The target was an amino acid-binding protein from Bacillota, or possibly a single domain of one. Its site consisted mostly of β-strands, with neighbouring loops and part of a helix, and mixed hydrophobic side chains with charged ones. The binder was a nanobody of 114 residues, numbered here sequentially along the chain, as is the target.

Target sequence: MLKQLSVLIENKKGSLAEVTSMLKDKDINIRAIAAFDTPDYGILRLIVDVPERAKDALEECGYGVVLTDVIAVELEDEKGALNGILTVLEEEDLQIEYIYSFVIRNHASPLMILKVNDLDQAISILGDNKIKVANRNDIHK

Starting nanobody: QVQLVESGGGLVQVGGSLRLSCVVSGSIPFTLTEGWYRQAPGKRREMVADIEEYGTLRYAGSVKGRFTISRDNAKKTSYLQMNNVKPEDTGVYYCRLVGRKSYWGQGTQVTVSS

Predicted structure:
Amino acid sequence: MLKQLSVLIENKKGSLAEVTSMLKDKDINIRAIAAFDTPDYGILRLIVDVPERAKDALEECGYGVVLTDVIAVELEDEKGALNGILTVLEEEDLQIEYIYSFVIRNHASPLMILKVNDLDQAISILGDNKIKVANRNDIHK
Amino acid sequence: QVQLVESGGGLVQVGGSLRLSCVVSGSIPFTLTEGWYRQAPGKRREMVADIEEYGTLRYAGSVKGRFTISRDNAKKTSYLQMNNVKPEDTGVYYCRLVGRKSYWGQGTQVTVSS
């Protein structure tokens, strides 16, 4: 189970670079990043090595920041692996709010980041279906 | 421009109930979360409950099962229903809205007496 940052950014040039530069200046590693657009602004979602420190740094610069618990699931390199996981989760009364994926360094299988409405239920369902949930050490070493 | 005003605080007996309200006025931006924080004397401000952008509710472990957060979108108001209150629930309760920046109310005092 991982902590994710969510940050609202303006839909203008340089907004992504501004946030990532602040984290770089604080020596904070970004392991995953996804940008979600709305008509008026973007939502930047980040997996970083030191999430509480990242939140404090961005808040000091005036950003609103939310830390959220998310699940990282390993995707097998086979056809239908993603659909298999999503189907398992949909068979229960579980809402998947969003997903994104990333590859950690050196030959690692892709990871799918999941935000769900019921974290404990999701972990239970995945465990019952022998789907591996990556832990913090698997992602940050 | 965005203003948050808490109300409903006061004195409550151990085991009693209290309902806090937070009215949001002004041009409300897109919000990642809306919720309640509290601060006891000499302690850090801590999250009590919030509503995430897609409606998922979160609670601090210390209040889970006793407190309920809700929102009336038409009235632009969030509520914190506090049931079975304990002395450790004493503190200043702040509503918070997280958008491009954090917006805080001025707080409402809750005092739990034995």

All structures and effects described here came from a structural model and remain unverified predictions. Each step tested a mutation of the nanobody against the parent, meaning the best design up to that point.

Step 1 was L32R, in CDR1. The original leucine lay against the target's Ser6, Val7, Leu8, Ile43 and Val66. The modelled interface deteriorated sharply. The arginine found no stable partner, and the binder's Phe30 left Leu8 and Ile43 for the target's Pro39 and Asp40. A long, charged side chain probably could not settle on this largely hydrophobic patch, and displaced the loop.

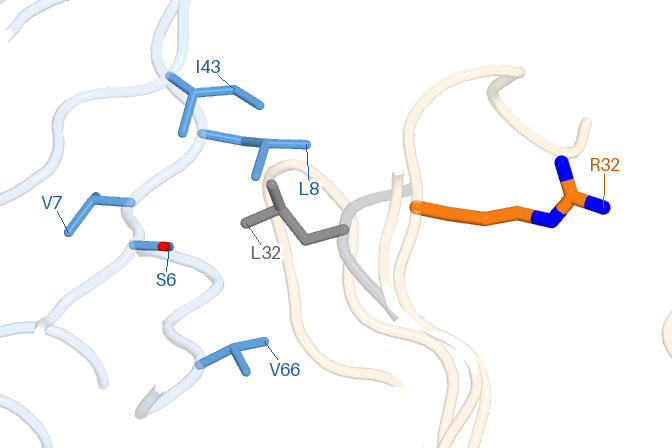
L32R, with the old side chain in gray, the new one in orange, and the target's Ser6, Val7, Leu8, Ile43 and Val66 in blue. Only one of the repeated predictions is pictured each time, with dashes for its possible hydrogen bonds; the description keeps to bonds found in a majority of the models.

Step 2, G99V, changed a CDR3 glycine that only grazed the target's Leu8 and Gly64. The variant was expected to be a much weaker binder. Valine made the same faint contacts, while the binder's Leu32 lost the target's Val7. That hardly explains so large an effect, but the loop may need the backbone freedom or small size of glycine.

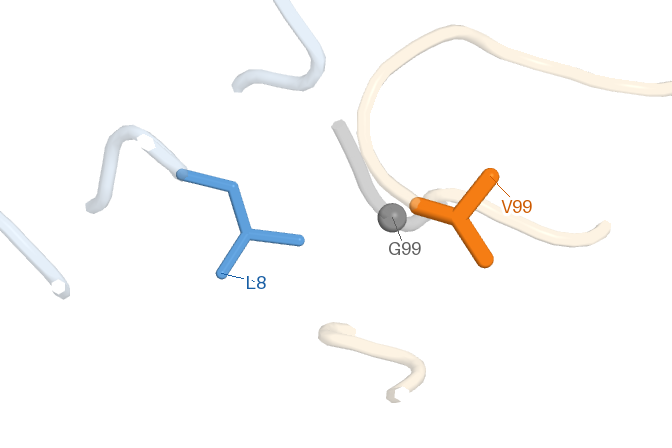
G99V beside the target's Leu8.

In step 3, K101R replaced a CDR3 lysine that brushed the target's Gly62, Tyr63 and Gly64. Predicted affinity stayed about level, and the parent was retained. Arginine brushed the same residues, as might be expected when a peripheral side chain is exchanged for another of the same charge.

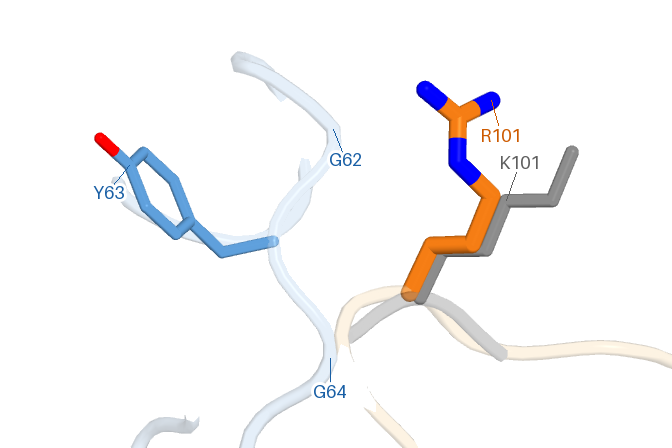
K101R near the target's Gly62, Tyr63 and Gly64.

Step 4 was T56V, in CDR2, where threonine formed a hydrogen bond with the target's Glu97 and rested against Asn117. The mutation was expected to hurt. Valine kept Asn117 but lost the hydrogen bond, and the binder's Tyr54 came away from the target's Glu97 and Tyr98. New polar contacts elsewhere did not compensate. Since valine is shaped much like threonine, the missing hydroxyl was the likely cause.

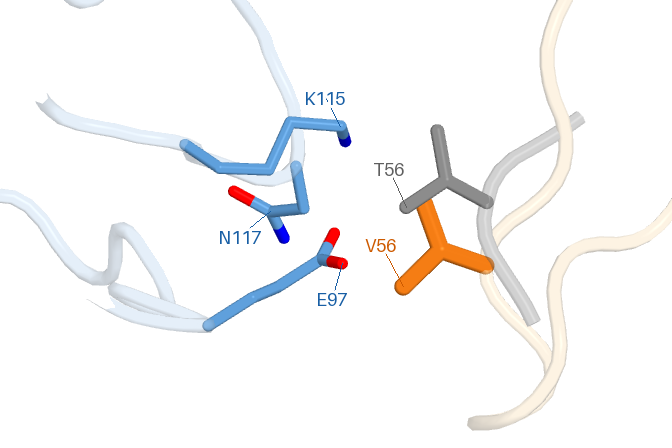
T56V with the target's Glu97, Lys115 and Asn117.

Step 5, F30L, altered a CDR1 phenylalanine lying against the target's Leu8, Tyr41 and Ile43. By the model, the variant was about as likely to bind as the parent, which stayed in place. Leucine held only Tyr41, suggesting that the ring's reach to Leu8 and Ile43 was dispensable in this design.

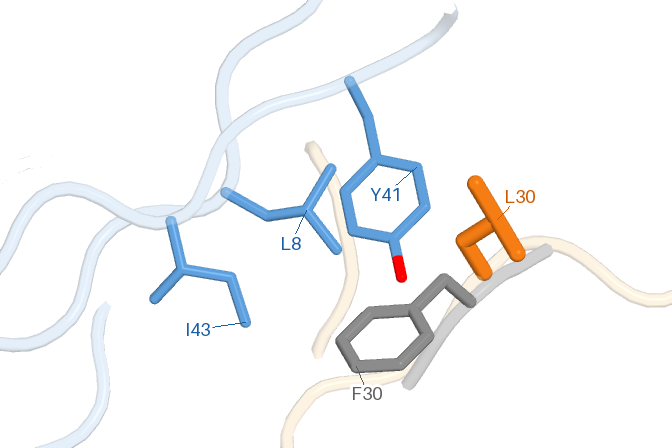
F30L with the target's Leu8, Tyr41 and Ile43.

In step 6, V98S changed a CDR3 valine that sat against the target's Gly64 and Val66. Predicted affinity decreased. Serine made only glancing contacts there, and in the binder's CDR1, Phe30 lost the target's Ile43 and Leu32 lost Val7. A small polar group was probably a poor cover for Val66, and the neighbouring packing may have loosened as a result.

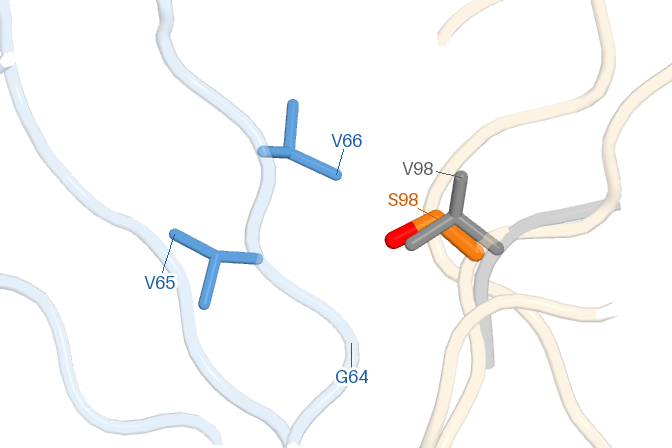
V98S with the target's Gly64, Val65 and Val66.

Step 7, L32T, returned to the leucine on the target's Ser6, Val7, Leu8, Ile43 and Val66. The modelled interface was about as good as before, and the mutation was not kept. Threonine merely grazed Leu8 and Ile43. Other contacts shifted in both directions: the binder's Arg58 gained a salt bridge to the target's Asp69, while its Arg100 lost one to Glu10. Reduced packing at position 32 thus seemed tolerable, which points to arginine's charge or length as the problem in step 1.

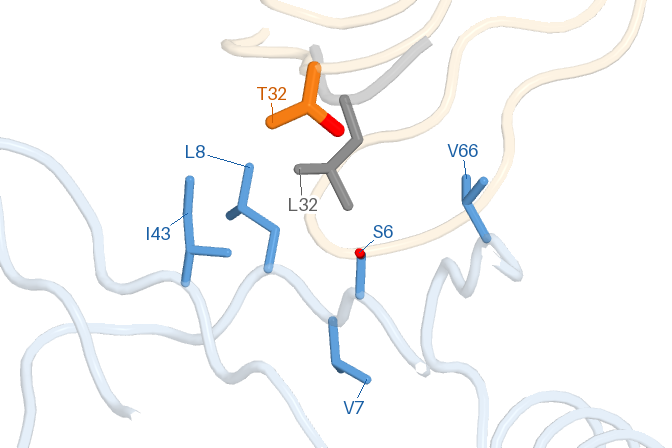
L32T with the target's Ser6, Val7, Leu8, Ile43 and Val66.

Step 8 was T56R, replacing the threonine that engaged the target's Glu97 and Asn117. The variant was expected to be a weaker binder. Arginine kept Asn117 and formed a salt bridge with Glu97, but it also came close to the target's positively charged Lys115. Elsewhere, the binder's Arg100 lost Glu10 and its Phe30 lost Ile43. Repulsion and extra bulk may have outweighed the new ion pair.

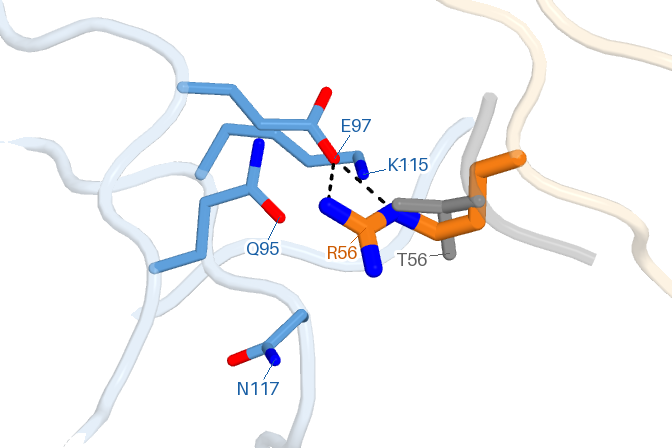
T56R with the target's Gln95, Glu97, Lys115 and Asn117.

In step 9, R100F changed a CDR3 arginine that lay against the target's Leu8 and Glu10, formed a salt bridge with Glu10, and made a backbone-to-backbone hydrogen bond with Gly64. The modelled interface improved, and this variant became the parent. Phenylalanine gave up the salt bridge, but kept the backbone bond and the packing, and extended to the target's Ile9 and Tyr41. Burying nonpolar surface was probably worth more than the ion pair, since charges at a protein surface are already well satisfied by water.

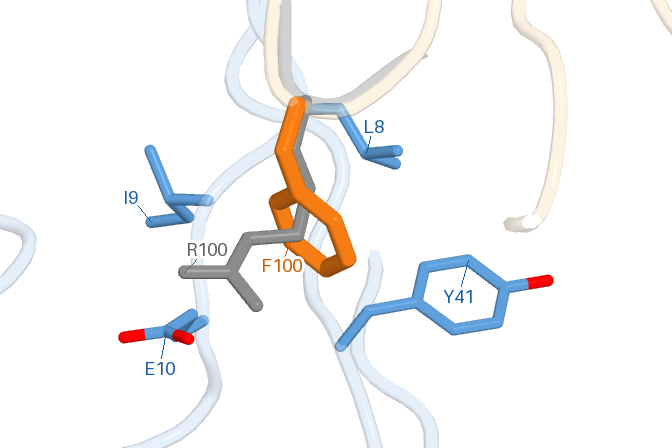
R100F with the target's Leu8, Ile9, Glu10 and Tyr41.

Step 10, Y54F, removed the hydroxyl from a CDR2 tyrosine that leaned on the target's Glu97 and Tyr98. Predicted affinity was essentially unchanged, so the tyrosine stayed. Phenylalanine kept Glu97 and lost Tyr98, suggesting that neither the hydroxyl nor the Tyr98 contact contributed much.

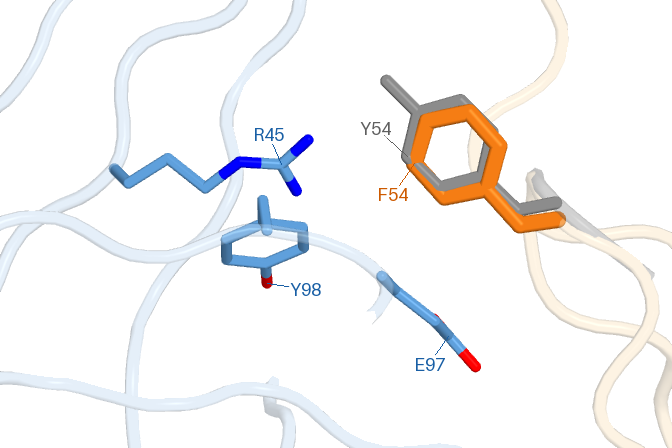
Y54F with the target's Arg45, Glu97 and Tyr98.

Step 11 was E52Y, in CDR2. The glutamate formed a salt bridge with the target's Lys115, while sitting near the like-charged Glu97. By the model, the variant was far less likely to bind. Tyrosine made hydrogen bonds to the target's Ser6 and Thr68 and pressed against Val66, Thr68 and Lys115, but the salt bridge was gone. The binder's Phe30, Leu32 and Thr56 also lost contacts. The ring probably crowded the interface while leaving Lys115 without its counter-charge.

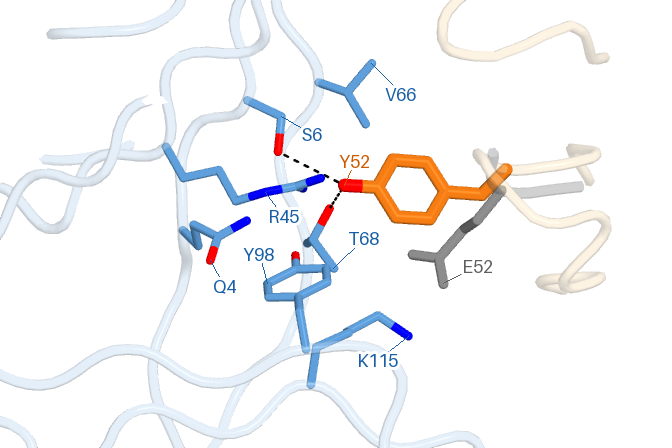
E52Y with the target's Ser6, Val66, Thr68 and Lys115 among the surrounding residues.

Step 12, E52I, replaced the same glutamate, the partner of the target's Lys115. Predicted affinity decreased, though less steeply than with tyrosine. Isoleucine only skimmed the target's Val66, Thr68 and Lys115, and the binder's Thr56 lost Asn117. Both substitutions removed the negative charge, so the salt bridge appeared to be worth more than any relief from repulsion by Glu97.

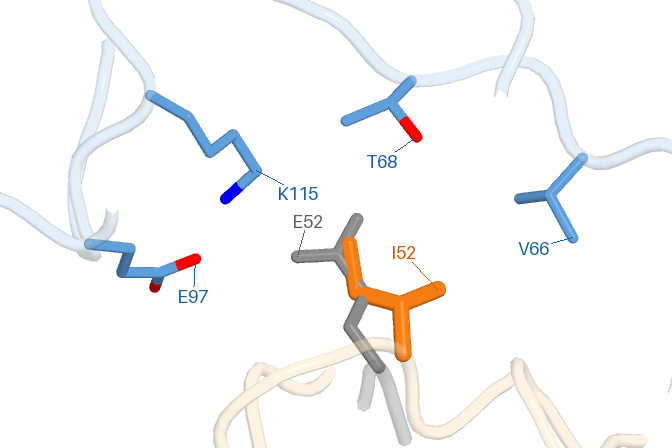
E52I with the target's Val66, Thr68, Glu97 and Lys115.

In step 13, K101R was applied to the parent carrying Phe100, whose lysine still lay loosely beside the target's Gly62, Tyr63 and Gly64. The mutation was expected neither to help nor to hurt, and was set aside. Arginine again made only light contact, so the change next door had apparently given this position no new role.

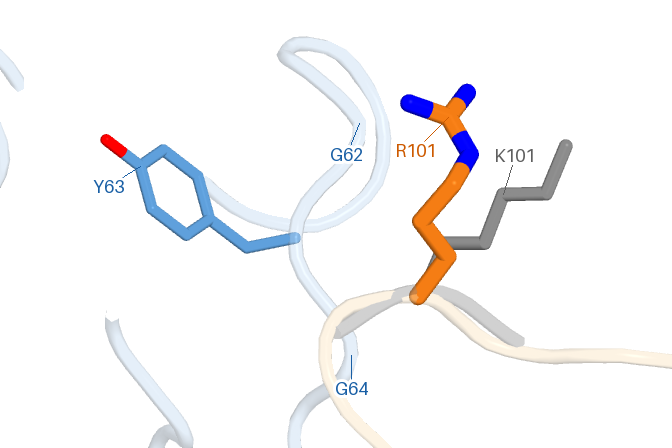
K101R beside the target's Gly62, Tyr63 and Gly64.

Step 14 tested T56R on that same parent, where threonine still bonded to the target's Glu97 and touched Asn117. The modelled interface deteriorated. Arginine kept Asn117, paired with Glu97 and added a hydrogen bond to the target's Gln95, yet the binder's Phe30 lost Ile43 and its Leu32 lost Val7. No close approach to Lys115 appeared this time, so repulsion could not explain both arginine results. More plausibly, the long side chain disturbed how the nanobody sat on the target.

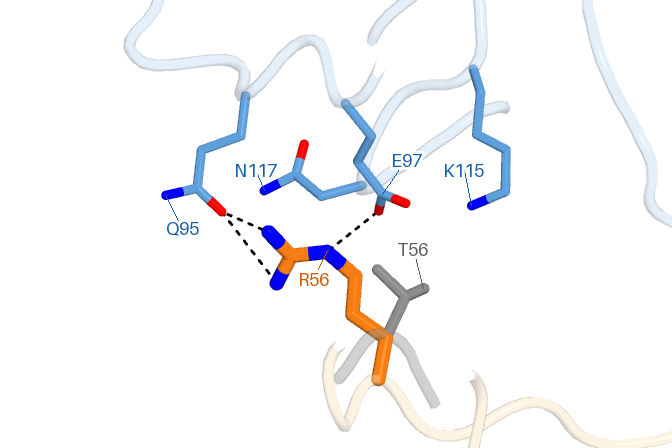
T56R near the target's Gln95, Glu97, Lys115 and Asn117.

Step 15, L32I, exchanged the leucine on the target's Ser6, Val7, Leu8, Ile43 and Val66 for its isomer. The variant was expected to bind about as well as the parent, which was kept. Isoleucine held all of these except Val7. The binder's Phe30 moved from Leu8 and Ile43 toward Asp40, and its Arg58 gained a salt bridge with Asp69. As with threonine, the patch seemed to accept a compact, uncharged substitute.

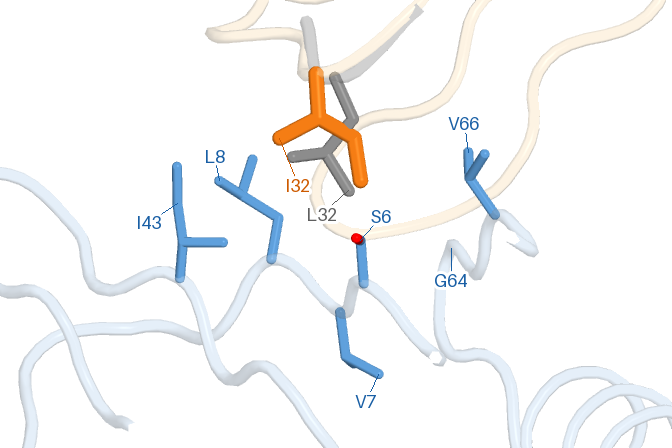
L32I with the target's Ser6, Val7, Leu8, Ile43, Gly64 and Val66.

In step 16, F30Y added a hydroxyl to the ring lying on the target's Leu8, Tyr41 and Ile43. Predicted affinity increased, and the variant became the parent. Tyrosine kept the same partners, the binder's Pro29 came to rest on Tyr41, and its Thr56 lost Asn117. No hydrogen bond from the new hydroxyl to the target appeared. The contacts explain the gain only in part, but CDR1 may have settled more snugly around Tyr41.

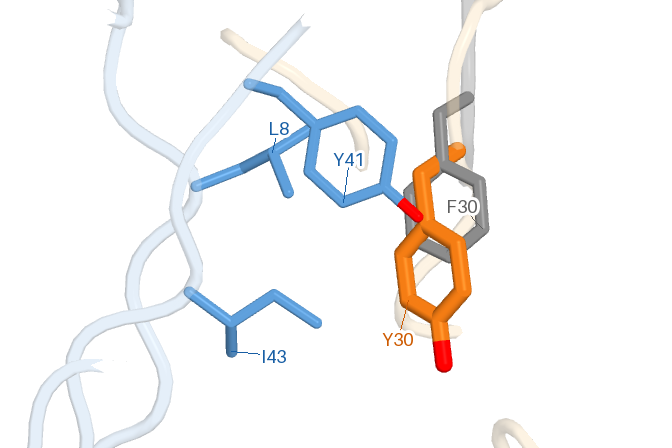
F30Y with the target's Leu8, Tyr41 and Ile43.

Step 17 was E53W, at a CDR2 glutamate that formed a salt bridge with the target's Arg45. The variant was expected to be a far weaker binder. Tryptophan lay against the target's Tyr41 and Ile43 instead. The binder's Tyr30 shifted from Leu8 and Ile43 to Asp40, and its Pro29 lost Tyr41. The large ring probably competed with CDR1 for the same surface, besides leaving Arg45 without its partner.

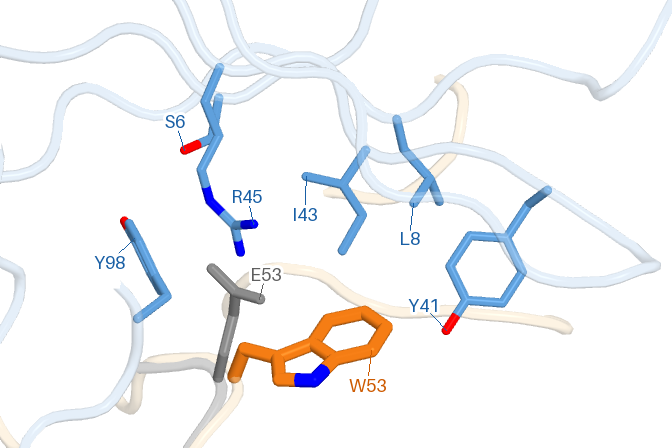
E53W with the target's Leu8, Tyr41, Ile43 and Arg45 among the surrounding residues.

The best design overall was that of step 16, carrying R100F and F30Y. It was expected to be a much stronger binder than the starting nanobody, and its interface was modelled with confidence.

Final nanobody: QVQLVESGGGLVQVGGSLRLSCVVSGSIPYTLTEGWYRQAPGKRREMVADIEEYGTLRYAGSVKGRFTISRDNAKKTSYLQMNNVKPEDTGVYYCRLVGFKSYWGQGTQVTVSS

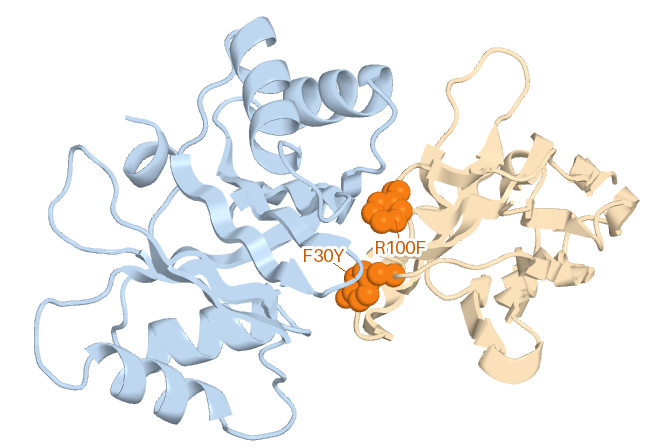
The final complex, with the target in pale blue, the binder in pale orange, and the side chains changed from the start as orange spheres.

For this target, the predictions favored hydrophobic cover of the surface around Leu8, Tyr41, Ile43 and Val66. In the binder, that meant phenylalanine at position 100, tyrosine at 30, valine at 98 and a compact, uncharged residue at 32, with glycine kept at 99. They also favored specific polar partners in CDR2: the binder's Glu52 for the target's Lys115, Glu53 for Arg45, and the short, hydroxyl-bearing Thr56 for Glu97. Positions 54 and 101 tolerated conservative changes. The binder's Arg58 bonded to the backbone of the target's Leu67 and its Arg96 paired with Glu59, but neither was mutated, so their worth was untested.

The model disfavored arginine at 32 or 56, serine at 98, valine at 56 or 99, and the replacement of either CDR2 glutamate by a bulky, uncharged residue. New contacts were not enough in themselves: an aromatic ring was predicted to help where it extended the existing packing, and to hurt where it displaced contacts elsewhere in the interface.